A tyrosine is the most distinctive residue of this site on region 4 of Sigma-70 from Weissella. Its ring sits on a helical surface among leucines, a valine and a cysteine, with polar and charged side chains nearby. The binder, a 78-residue minibinder, meets this surface with its fourth and fifth helices. All structures and binding outcomes here are computed, not measured.

Target sequence: MKRAEQLIKDYFNGRLDVNIKCSKLQMEYLKTDDDTKLKAYEAQKTAVDEVLSTLTPVQLQAITMHDKDNMTWQDISDKLGVKRYVLEDLKSKLLKGLNARLEA

Starting binder: QSKIPALLAKMPPGTARTVENLLKAVAKQEGMTVQEMYHDPKGSDKEIFSKIMDWMQENGATRKMADAMAKLKAGLEQ

Folding the sequences together gives this model.
Amino acid sequence: MKRAEQLIKDYFNGRLDVNIKCSKLQMEYLKTDDDTKLKAYEAQKTAVDEVLSTLTPVQLQAITMHDKDNMTWQDISDKLGVKRYVLEDLKSKLLKGLNARLEA
Amino acid sequence: QSKIPALLAKMPPGTARTVENLLKAVAKQEGMTVQEMYHDPKGSDKEIFSKIMDWMQENGATRKMADAMAKLKAGLEQ
């Protein structure tokens, strides 16, 4: 779970995109065809894109408020009128789906 | 010897400071000073560059760091 949770944070805070850029810079300067790091980061980004694509608009809004905007589940619950345990269950299922894609 | 000090002297101060802080972080990790890294007879600018990029990925790369390293790369390729 920590790997998948950190990946979602890196996705939303732009660090994954920076890591992709850095991998390209490194390959270009070292003049190497070894794209192992680059392909791993791109696969991670694709996996997050795919799990987020399975969400309804309200579910995506809740995940974005939590993982991009750093709102607590309680704040999101109050704002959207969705019980906190429903939001926490959504996040748990999202993390399981992401983890399954990363291990495949 | 390393070309990096001369390149840093030509960079905008904010960019140079970003690279200098990355060099200090890598040097600390390697148990040496930045000067020792510059003058390591077994070292190279490619090796220093690669160590910085690895440190960034392990410790949290930022867009500012990536942009600064792109400028360093351009200078090293001249």
């Amino acid at each position: 779970m920590k790997r998948a949770e950190q990946l979602i944070k890196d996705y939303f805070n732009g660090r994954l995109d920076v890591n992709i850029k850095c991998s390209k810079l490194q390959m270009e300067y070292l003049k190497t065809d070894d794209d192992t790091k680059l392909k791993a980061y791109e696969a991670q980004k694709t996996a997050v894109d795919e799990v987020l694509s399975t969400l309804t608009p309200v579910q995506l809004q809740a995940i974005t408020m939590h993982d991009k905007d750093n709102m607590t589940w309680q704040d999101i619950s109050d704002k959207l009128g969705v019980k906190r345990y429903v939001l926490e269950d959504l996040k748990s299922k999202l993390l399981k789906g992401l983890n399954a894609r990363l291990e495949a | 010897q390393s070309k990096i000090p001369a390149l840093l002297a030509k960079m905008p101060p904010g960019t140079a400071r970003t690279v200098e802080n990355l060099l200090k972080a890598v040097a600390k990790q390697e148990g040496m000073t930045v000067q020792e890294m510059y003058h390591d007879p077994k070292g190279s600018d490619k090796e220093i560059f690669s160590k910085i990029m690895d440190w960034m990925q392990e410790n949290g790369a930022t867009r500012k760091m990536a942009d600064a390293m792109a400028k360093l790369k351009a200078g090293l390729e001249q």

Each trial modifies the current lead, meaning the best design so far, and is compared with it. The starting binder is the first lead, and changes are always to the binder.

## Trial 1: A66R and L76M

On helix 5, the binder's Ala66 rests against target Lys21, and its Leu76 against target Tyr29. The variant is predicted to bind far worse. No reliable complex emerges. Arginine may crowd Lys21 and repel its positive charge, but the methionine could share the blame.

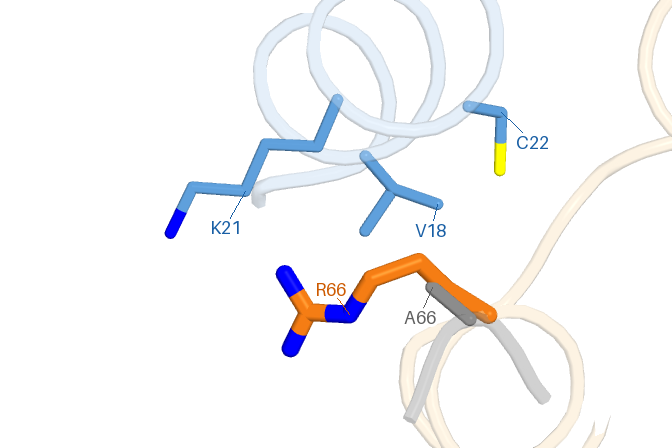
A66R beside target Val18, Lys21 and Cys22, with the old side chain gray, the new one orange and target residues blue. Here and below, any dashes link polar atoms that lie close in one sampled model; only those that persist from model to model count as bonds in the text.

## Trial 2: L76E

Binder Leu76, which lies against target Tyr29, now changes alone. Predicted binding is worse. Glutamate still meets the ring, but the neighboring binder Glu77 loses its contact with it. A carboxylate is probably a poorer cover for an aromatic surface than leucine's hydrocarbon.

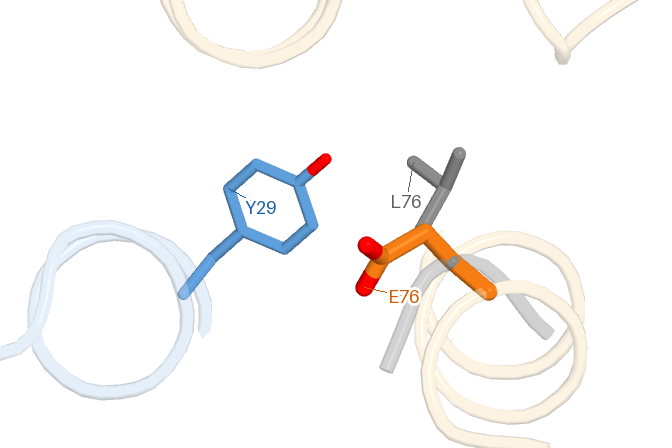
L76E next to target Tyr29.

## Trial 3: F49R

Binder Phe49 reaches target Tyr29 from helix 4. With arginine there, the design is predicted to bind far worse. Its placement on the target becomes uncertain. Although arginine can stack on aromatic rings, a flexible, charged chain seems a poor substitute for this rigid, nonpolar one.

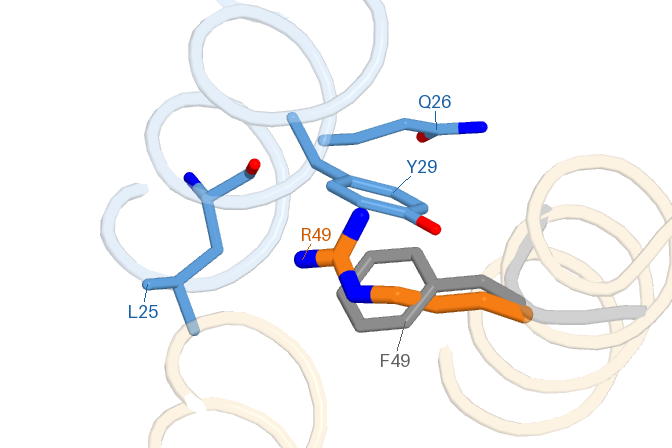
F49R laid onto the earlier design's pose, with target Leu25, Gln26 and Tyr29.

## Trial 4: S50F and R63V

The binder's Ser50, on helix 4, hydrogen bonds to target Gln26, while its Arg63, on helix 5, leans on target Val18. Together the changes make predicted binding far worse. There is no dependable structure to inspect. Phenylalanine cannot make serine's side-chain hydrogen bond and needs much more room, a plausible cause, though neither change is tested alone.

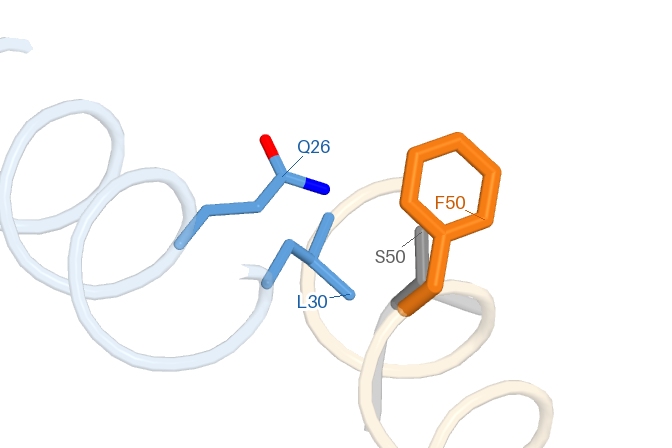
S50F with target Gln26 and Leu30.

## Trial 5: K46L and E77R

Binder Lys46, on helix 4, lies across target Tyr29 and Leu30, and binder Glu77 meets the same tyrosine from helix 5. This pair is predicted to bind far worse, and no convincing bound arrangement is found. Removing one charge and reversing another may upset the electrostatics around the tyrosine, where the target also carries Glu28.

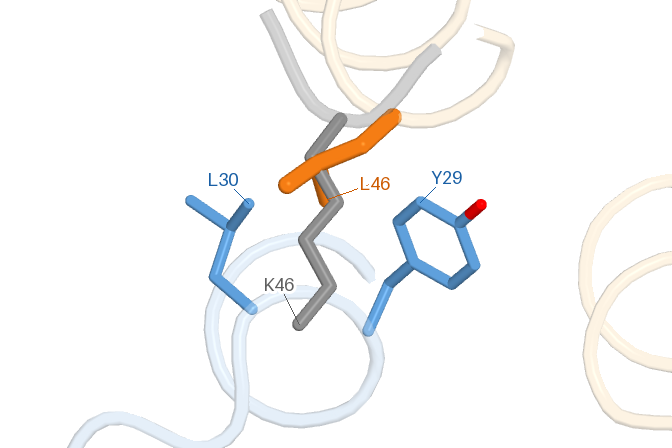
K46L near target Tyr29 and Leu30.

## Trial 6: F49V and D54H

Both changes fall on binder helix 4, where Phe49 contacts target Tyr29 and Asp54 forms a salt bridge with target Lys37. The result is predicted to bind far worse. The binder cannot be placed with confidence. Valine lacks the ring's reach and histidine lacks the negative charge, so either could be responsible.

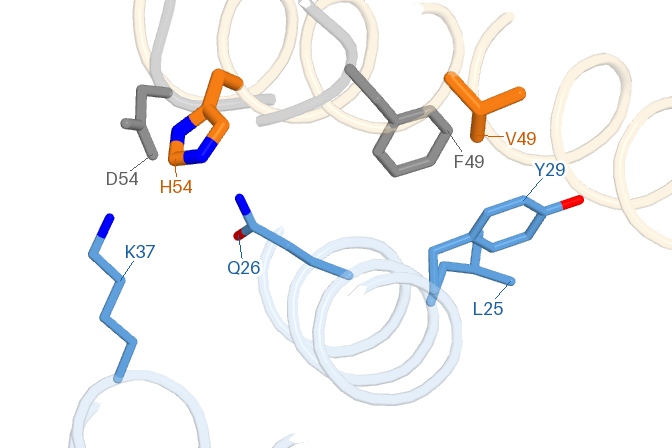
F49V and D54H with target Leu25, Gln26, Tyr29 and Lys37.

## Trial 7: R63Y and A70T

Along helix 5, binder Arg63 touches target Val18 and binder Ala70 sits against target Leu25. The variant is predicted to bind about as well as the current lead, which stays. Tyrosine keeps the Val18 contact, while threonine only grazes target Lys21 and Leu25. Both positions seem to have some latitude, unless the two effects cancel.

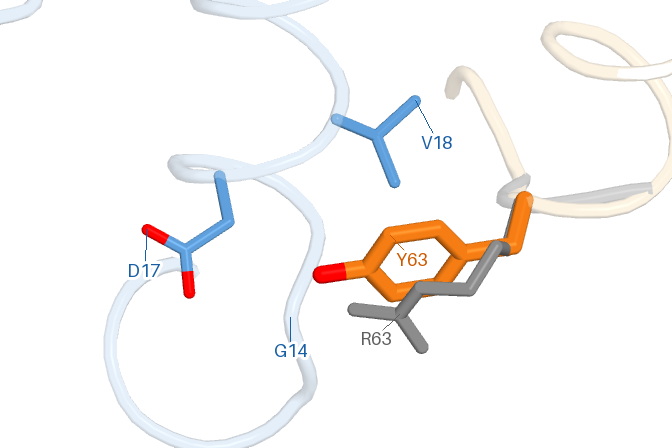
R63Y with target Gly14, Asp17 and Val18.

## Trial 8: D45Y and Q57W

On helix 4, binder Asp45 just brushes target Tyr29, while binder Gln57 hydrogen bonds to target Lys37 and contacts target Tyr41. With both made aromatic, the design is predicted to bind worse. The new tyrosine stays peripheral. The tryptophan lies against target Cys22, Gln26 and Lys37 but gives up the hydrogen bond and the Tyr41 contact, suggesting that added bulk does not repay the lost polar fit.

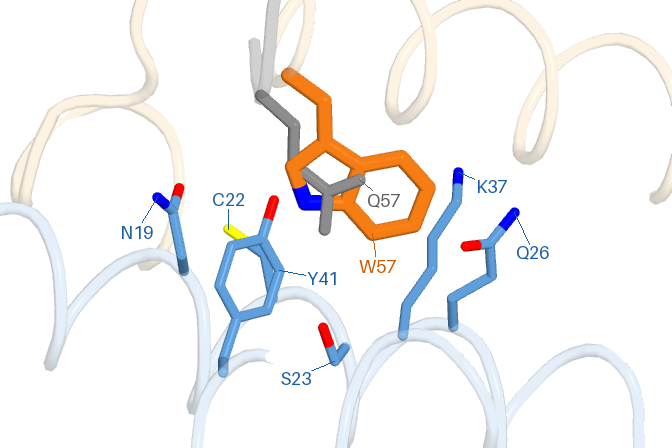
Q57W among target Asn19, Cys22, Ser23, Gln26, Lys37 and Tyr41.

## Trial 9: A61T and K73I

Ala61, in a binder loop, skims target Arg15, Val18, Asn19 and Cys22. Binder Lys73, on helix 5, runs along target Leu25, Glu28 and Tyr29 and forms a salt bridge with the glutamate. Predicted binding is far worse, with no trustworthy model of the complex. Lysine offers both a long hydrocarbon stem and a charged tip, and isoleucine's lack of that reach and charge may be the problem, though the threonine cannot be cleared.

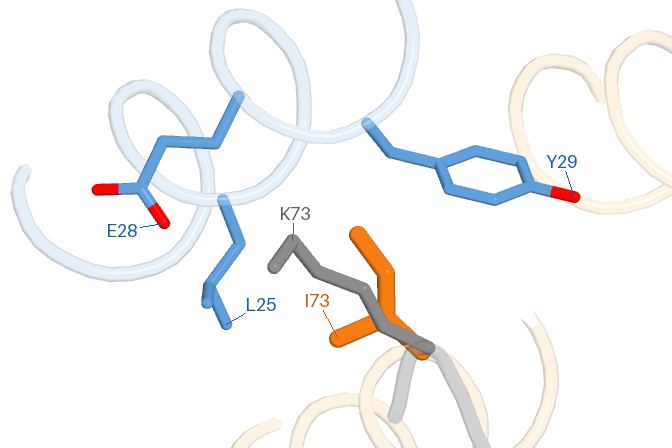
K73I facing target Leu25, Glu28 and Tyr29.

## Trial 10: D54E and E77N

Binder Asp54 pairs with target Lys37, and binder Glu77 rests on target Tyr29. The variant is predicted to bind far worse. Asparagine keeps the tyrosine contact, but the longer acid at position 54 loses the salt bridge and scarcely reaches target Gln26. Binder Gln57 also leaves target Tyr41, while binder Ser50 gains contact with target Leu30. The salt bridge may depend on length as well as charge, although its share of the loss is not isolated.

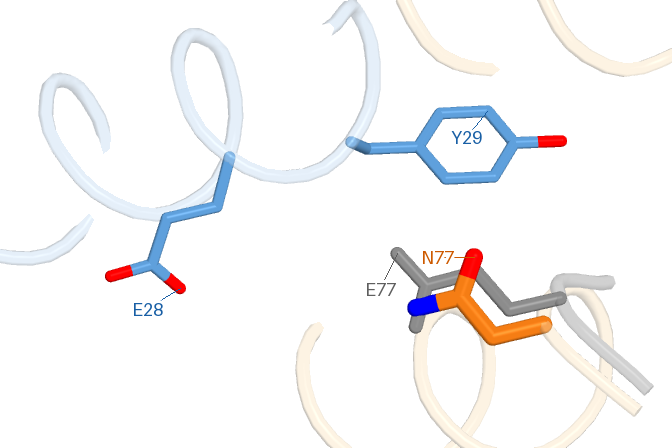
E77N beside target Glu28 and Tyr29.

## Trial 11: F49M

Methionine replaces the binder's Phe49 opposite target Tyr29. This too is predicted to bind far worse, and the docking is unresolved. Since methionine is nonpolar, hydrophobicity alone appears insufficient. The flat ring may matter for meeting the tyrosine, for supporting the binder's own fold, or both.

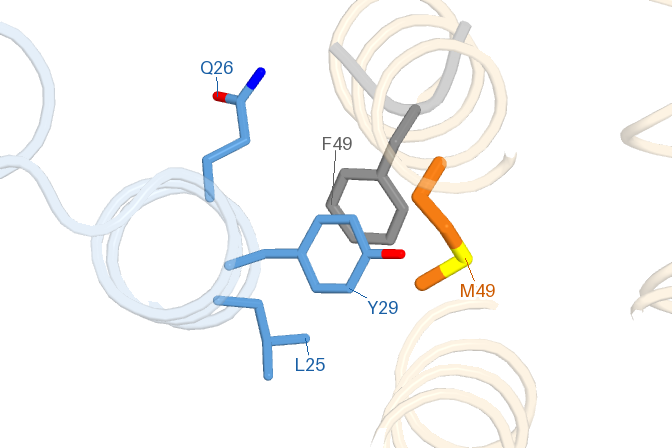
F49M with target Leu25, Gln26 and Tyr29.

## Trial 12: F49K

The same binder phenylalanine, partner of target Tyr29, becomes lysine. Binding is again predicted to be far worse. No contacts can be read reliably. Charge may add a penalty, but the feature lysine shares with arginine and methionine is a flexible chain where the ring used to be.

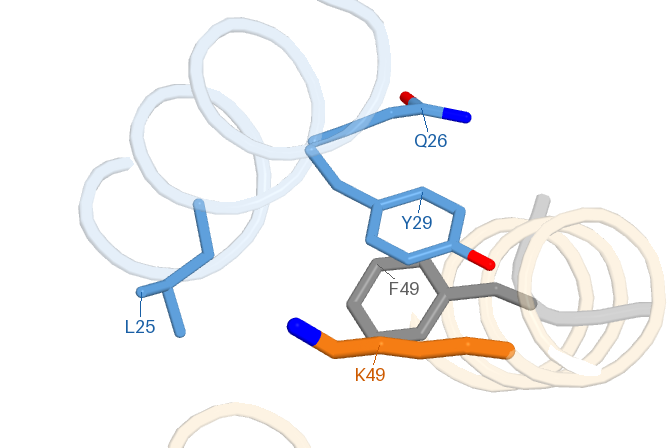
F49K near target Leu25, Gln26 and Tyr29.

## Trial 13: L76Q

Binder Leu76, against target Tyr29, takes a neutral polar side chain. The design is predicted to bind worse. Glutamine holds on to the tyrosine, but the binder's Lys46, Gln57 and Glu77 lose contact with target Leu30, Tyr41 and Tyr29, respectively. With both glutamate and glutamine falling short, polarity is a likelier explanation than charge alone.

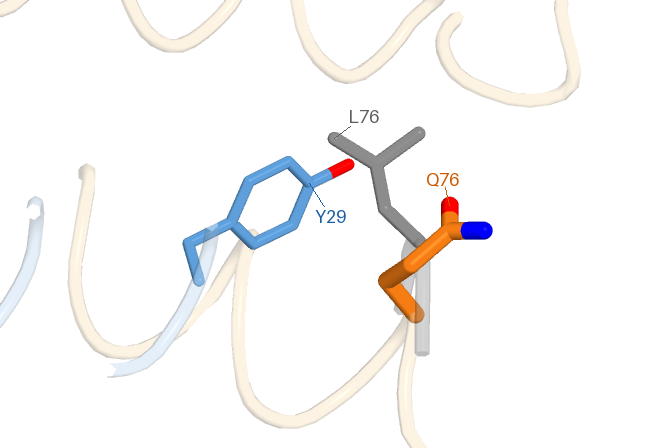
L76Q next to target Tyr29.

## Trial 14: D67E

Binder Asp67, on helix 5, makes a salt bridge with target Lys21. Lengthening it leaves predicted binding essentially unchanged, and the current lead is kept. The glutamate makes only glancing contact with the lysine, so this bridge seems to contribute little, as is common for ion pairs exposed to water.

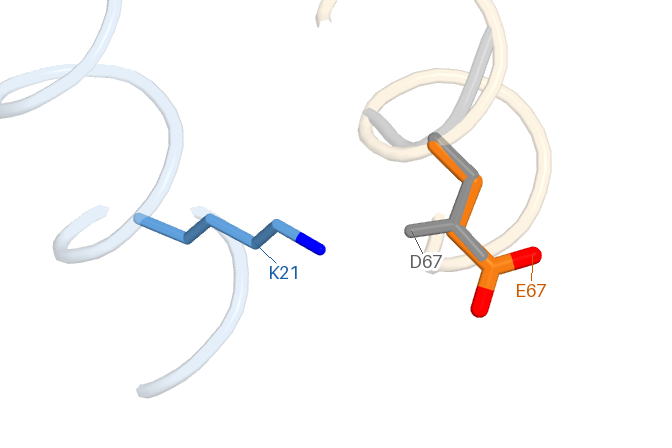
D67E beside target Lys21.

## Trial 15: K46Y and F49E

The binder's Lys46 and Phe49 both touch target Tyr29, and the lysine also reaches target Leu30. The double change is predicted to bind far worse, leaving no well-defined complex. Given the single changes at position 49, losing phenylalanine could account for this, so little can be concluded about tyrosine at 46.

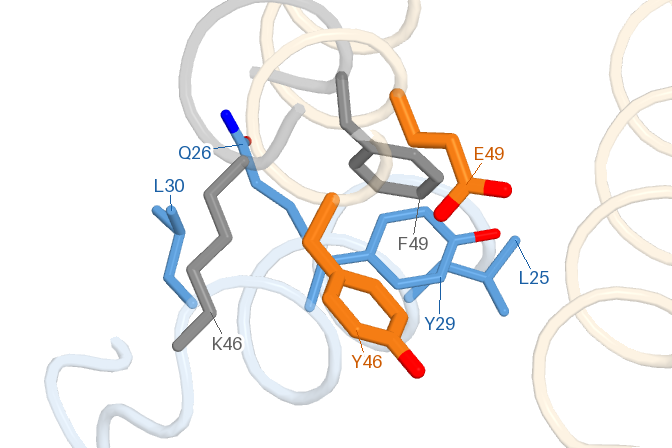
K46Y and F49E with target Leu25, Gln26, Tyr29 and Leu30.

## Trial 16: A61P and R63Q

The binder's loop residue Ala61 lightly touches target Arg15, Val18, Asn19 and Cys22, and its Arg63 rests on that valine. The variant is predicted to bind about equally well and is not carried forward. Proline settles against target Val18 and Asn19, while glutamine only brushes target Val18 and Lys21. A gain may offset a loss, or this end of the interface may simply be tolerant.

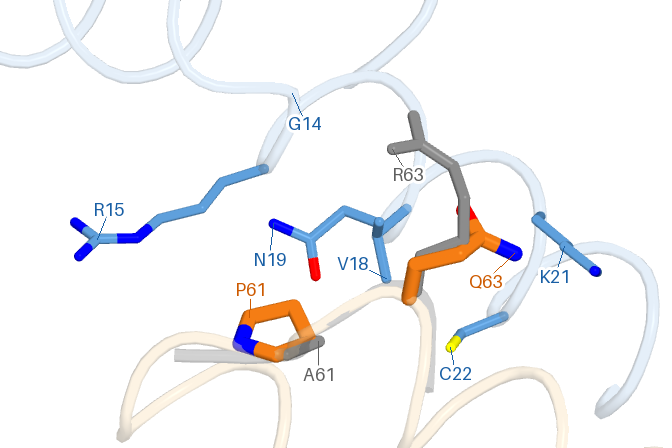
A61P and R63Q with target Gly14, Arg15, Val18, Asn19, Lys21 and Cys22.

## Trial 17: M53I and Q57E

On helix 4, binder Met53 lies against target Cys22 and Leu25, while binder Gln57 hydrogen bonds to target Lys37 and touches target Tyr41. The pair is predicted to bind better, and the variant becomes the current lead.

Isoleucine contacts target Cys22 and Gln26, and binder Phe49 now reaches target Leu25. Glutamate keeps the Tyr41 contact and forms a salt bridge with Lys37. Either snugger packing or the new charge pair could explain the gain, and this trial cannot separate them.

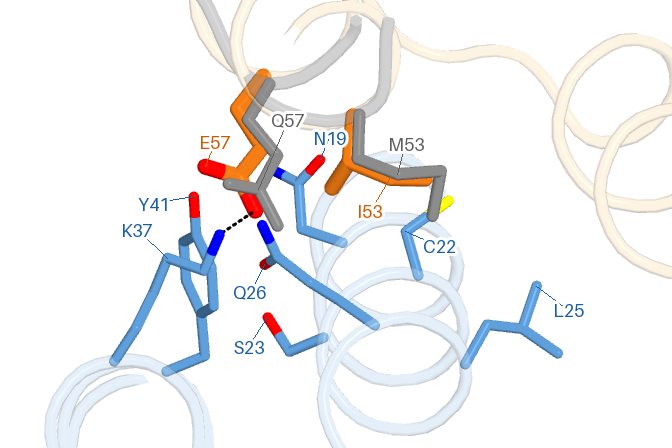
Q57E and M53I among target Asn19, Cys22, Ser23, Leu25, Gln26, Lys37 and Tyr41.

## Trial 18: E57Q

Binder Glu57, paired with target Lys37 and touching target Tyr41, returns to glutamine while binder Ile53 stays. This design is predicted to bind better still and takes over as the current lead.

The glutamine hydrogen bonds to the target's Asn19 backbone, Ser23 and Lys37, and nestles against its Asn19, Cys22, Lys37 and Tyr41. Target Gln26 gains a hydrogen bond with binder Asp54 and a backbone hydrogen bond with binder Ser50. An amide both donates and accepts hydrogen bonds, which probably suits this pocket better than a carboxylate that only accepts. The previous gain therefore traces to M53I, whose shorter, branched side chain may let helix 4 seat more closely.

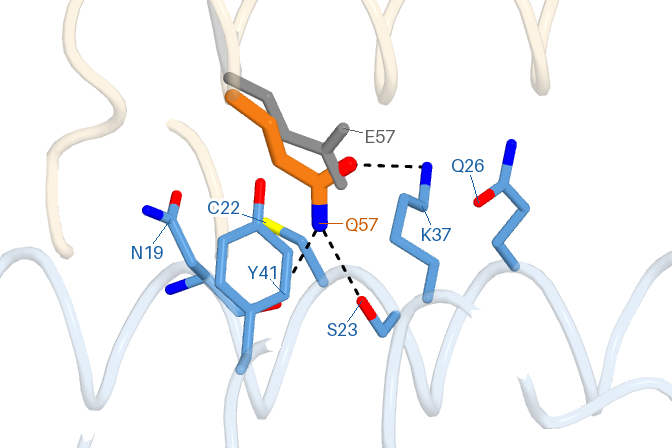
E57Q among target Asn19, Cys22, Ser23, Gln26, Lys37 and Tyr41.

## Trial 19: F49V and Q57M

In the current lead, binder Phe49 covers target Leu25 and Tyr29, and binder Gln57 hydrogen bonds to target Asn19, Ser23 and Lys37. Replacing both gives a design predicted to bind far worse, with no credible binding geometry. Methionine cannot reproduce the amide's hydrogen bonds, though losing the ring might be enough by itself.

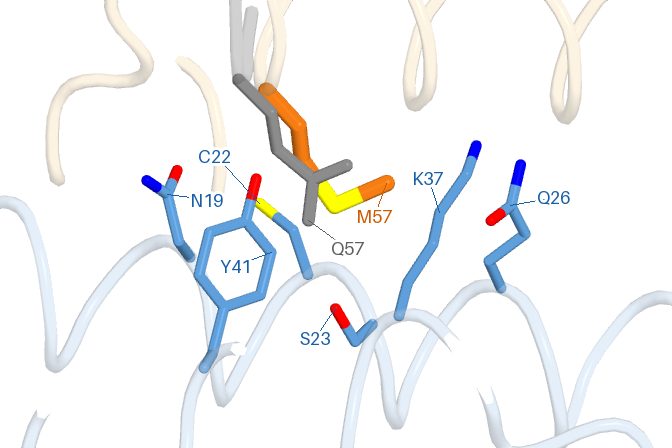
Q57M with target Asn19, Cys22, Ser23, Gln26, Lys37 and Tyr41.

## What the target wants

The best design is the one from trial 18. It differs from the start only by M53I and is predicted to bind far better, with a confidently modelled interface.

Final binder: QSKIPALLAKMPPGTARTVENLLKAVAKQEGMTVQEMYHDPKGSDKEIFSKIIDWMQENGATRKMADAMAKLKAGLEQ

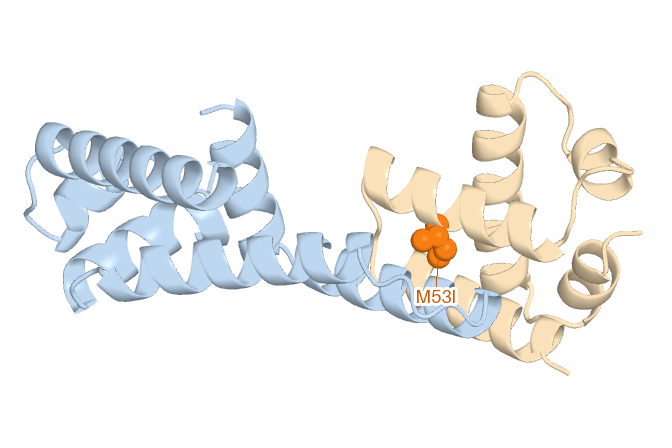
The final complex, with the target pale blue, the binder pale orange and the M53I side chain as orange spheres.

The predictions favor a binder that surrounds target Tyr29, with phenylalanine at binder position 49 and a nonpolar side chain such as leucine at 76. Every variant lacking that phenylalanine is predicted to bind far worse, while polar residues at 76 cost less. Further along helix 4, the predictions favor isoleucine over methionine at 53, against target Cys22 and Gln26, and alongside it glutamine at 57 to donate and accept hydrogen bonds.

The binder's Ser50 and Asp54 supply short polar partners for target Gln26 and Lys37, its Lys73 pairs with target Glu28, and its Lys46 and Glu77 flank the tyrosine. These and the small binder Ala66 look worth keeping, though the evidence comes only from paired changes. Binder positions 61, 63, 67 and 70 appear more forgiving. The predictions argue most clearly against removing the ring at 49 or making 76 polar, and more tentatively against adding bulk at 50, 57 or 66 or lengthening the acid at 54.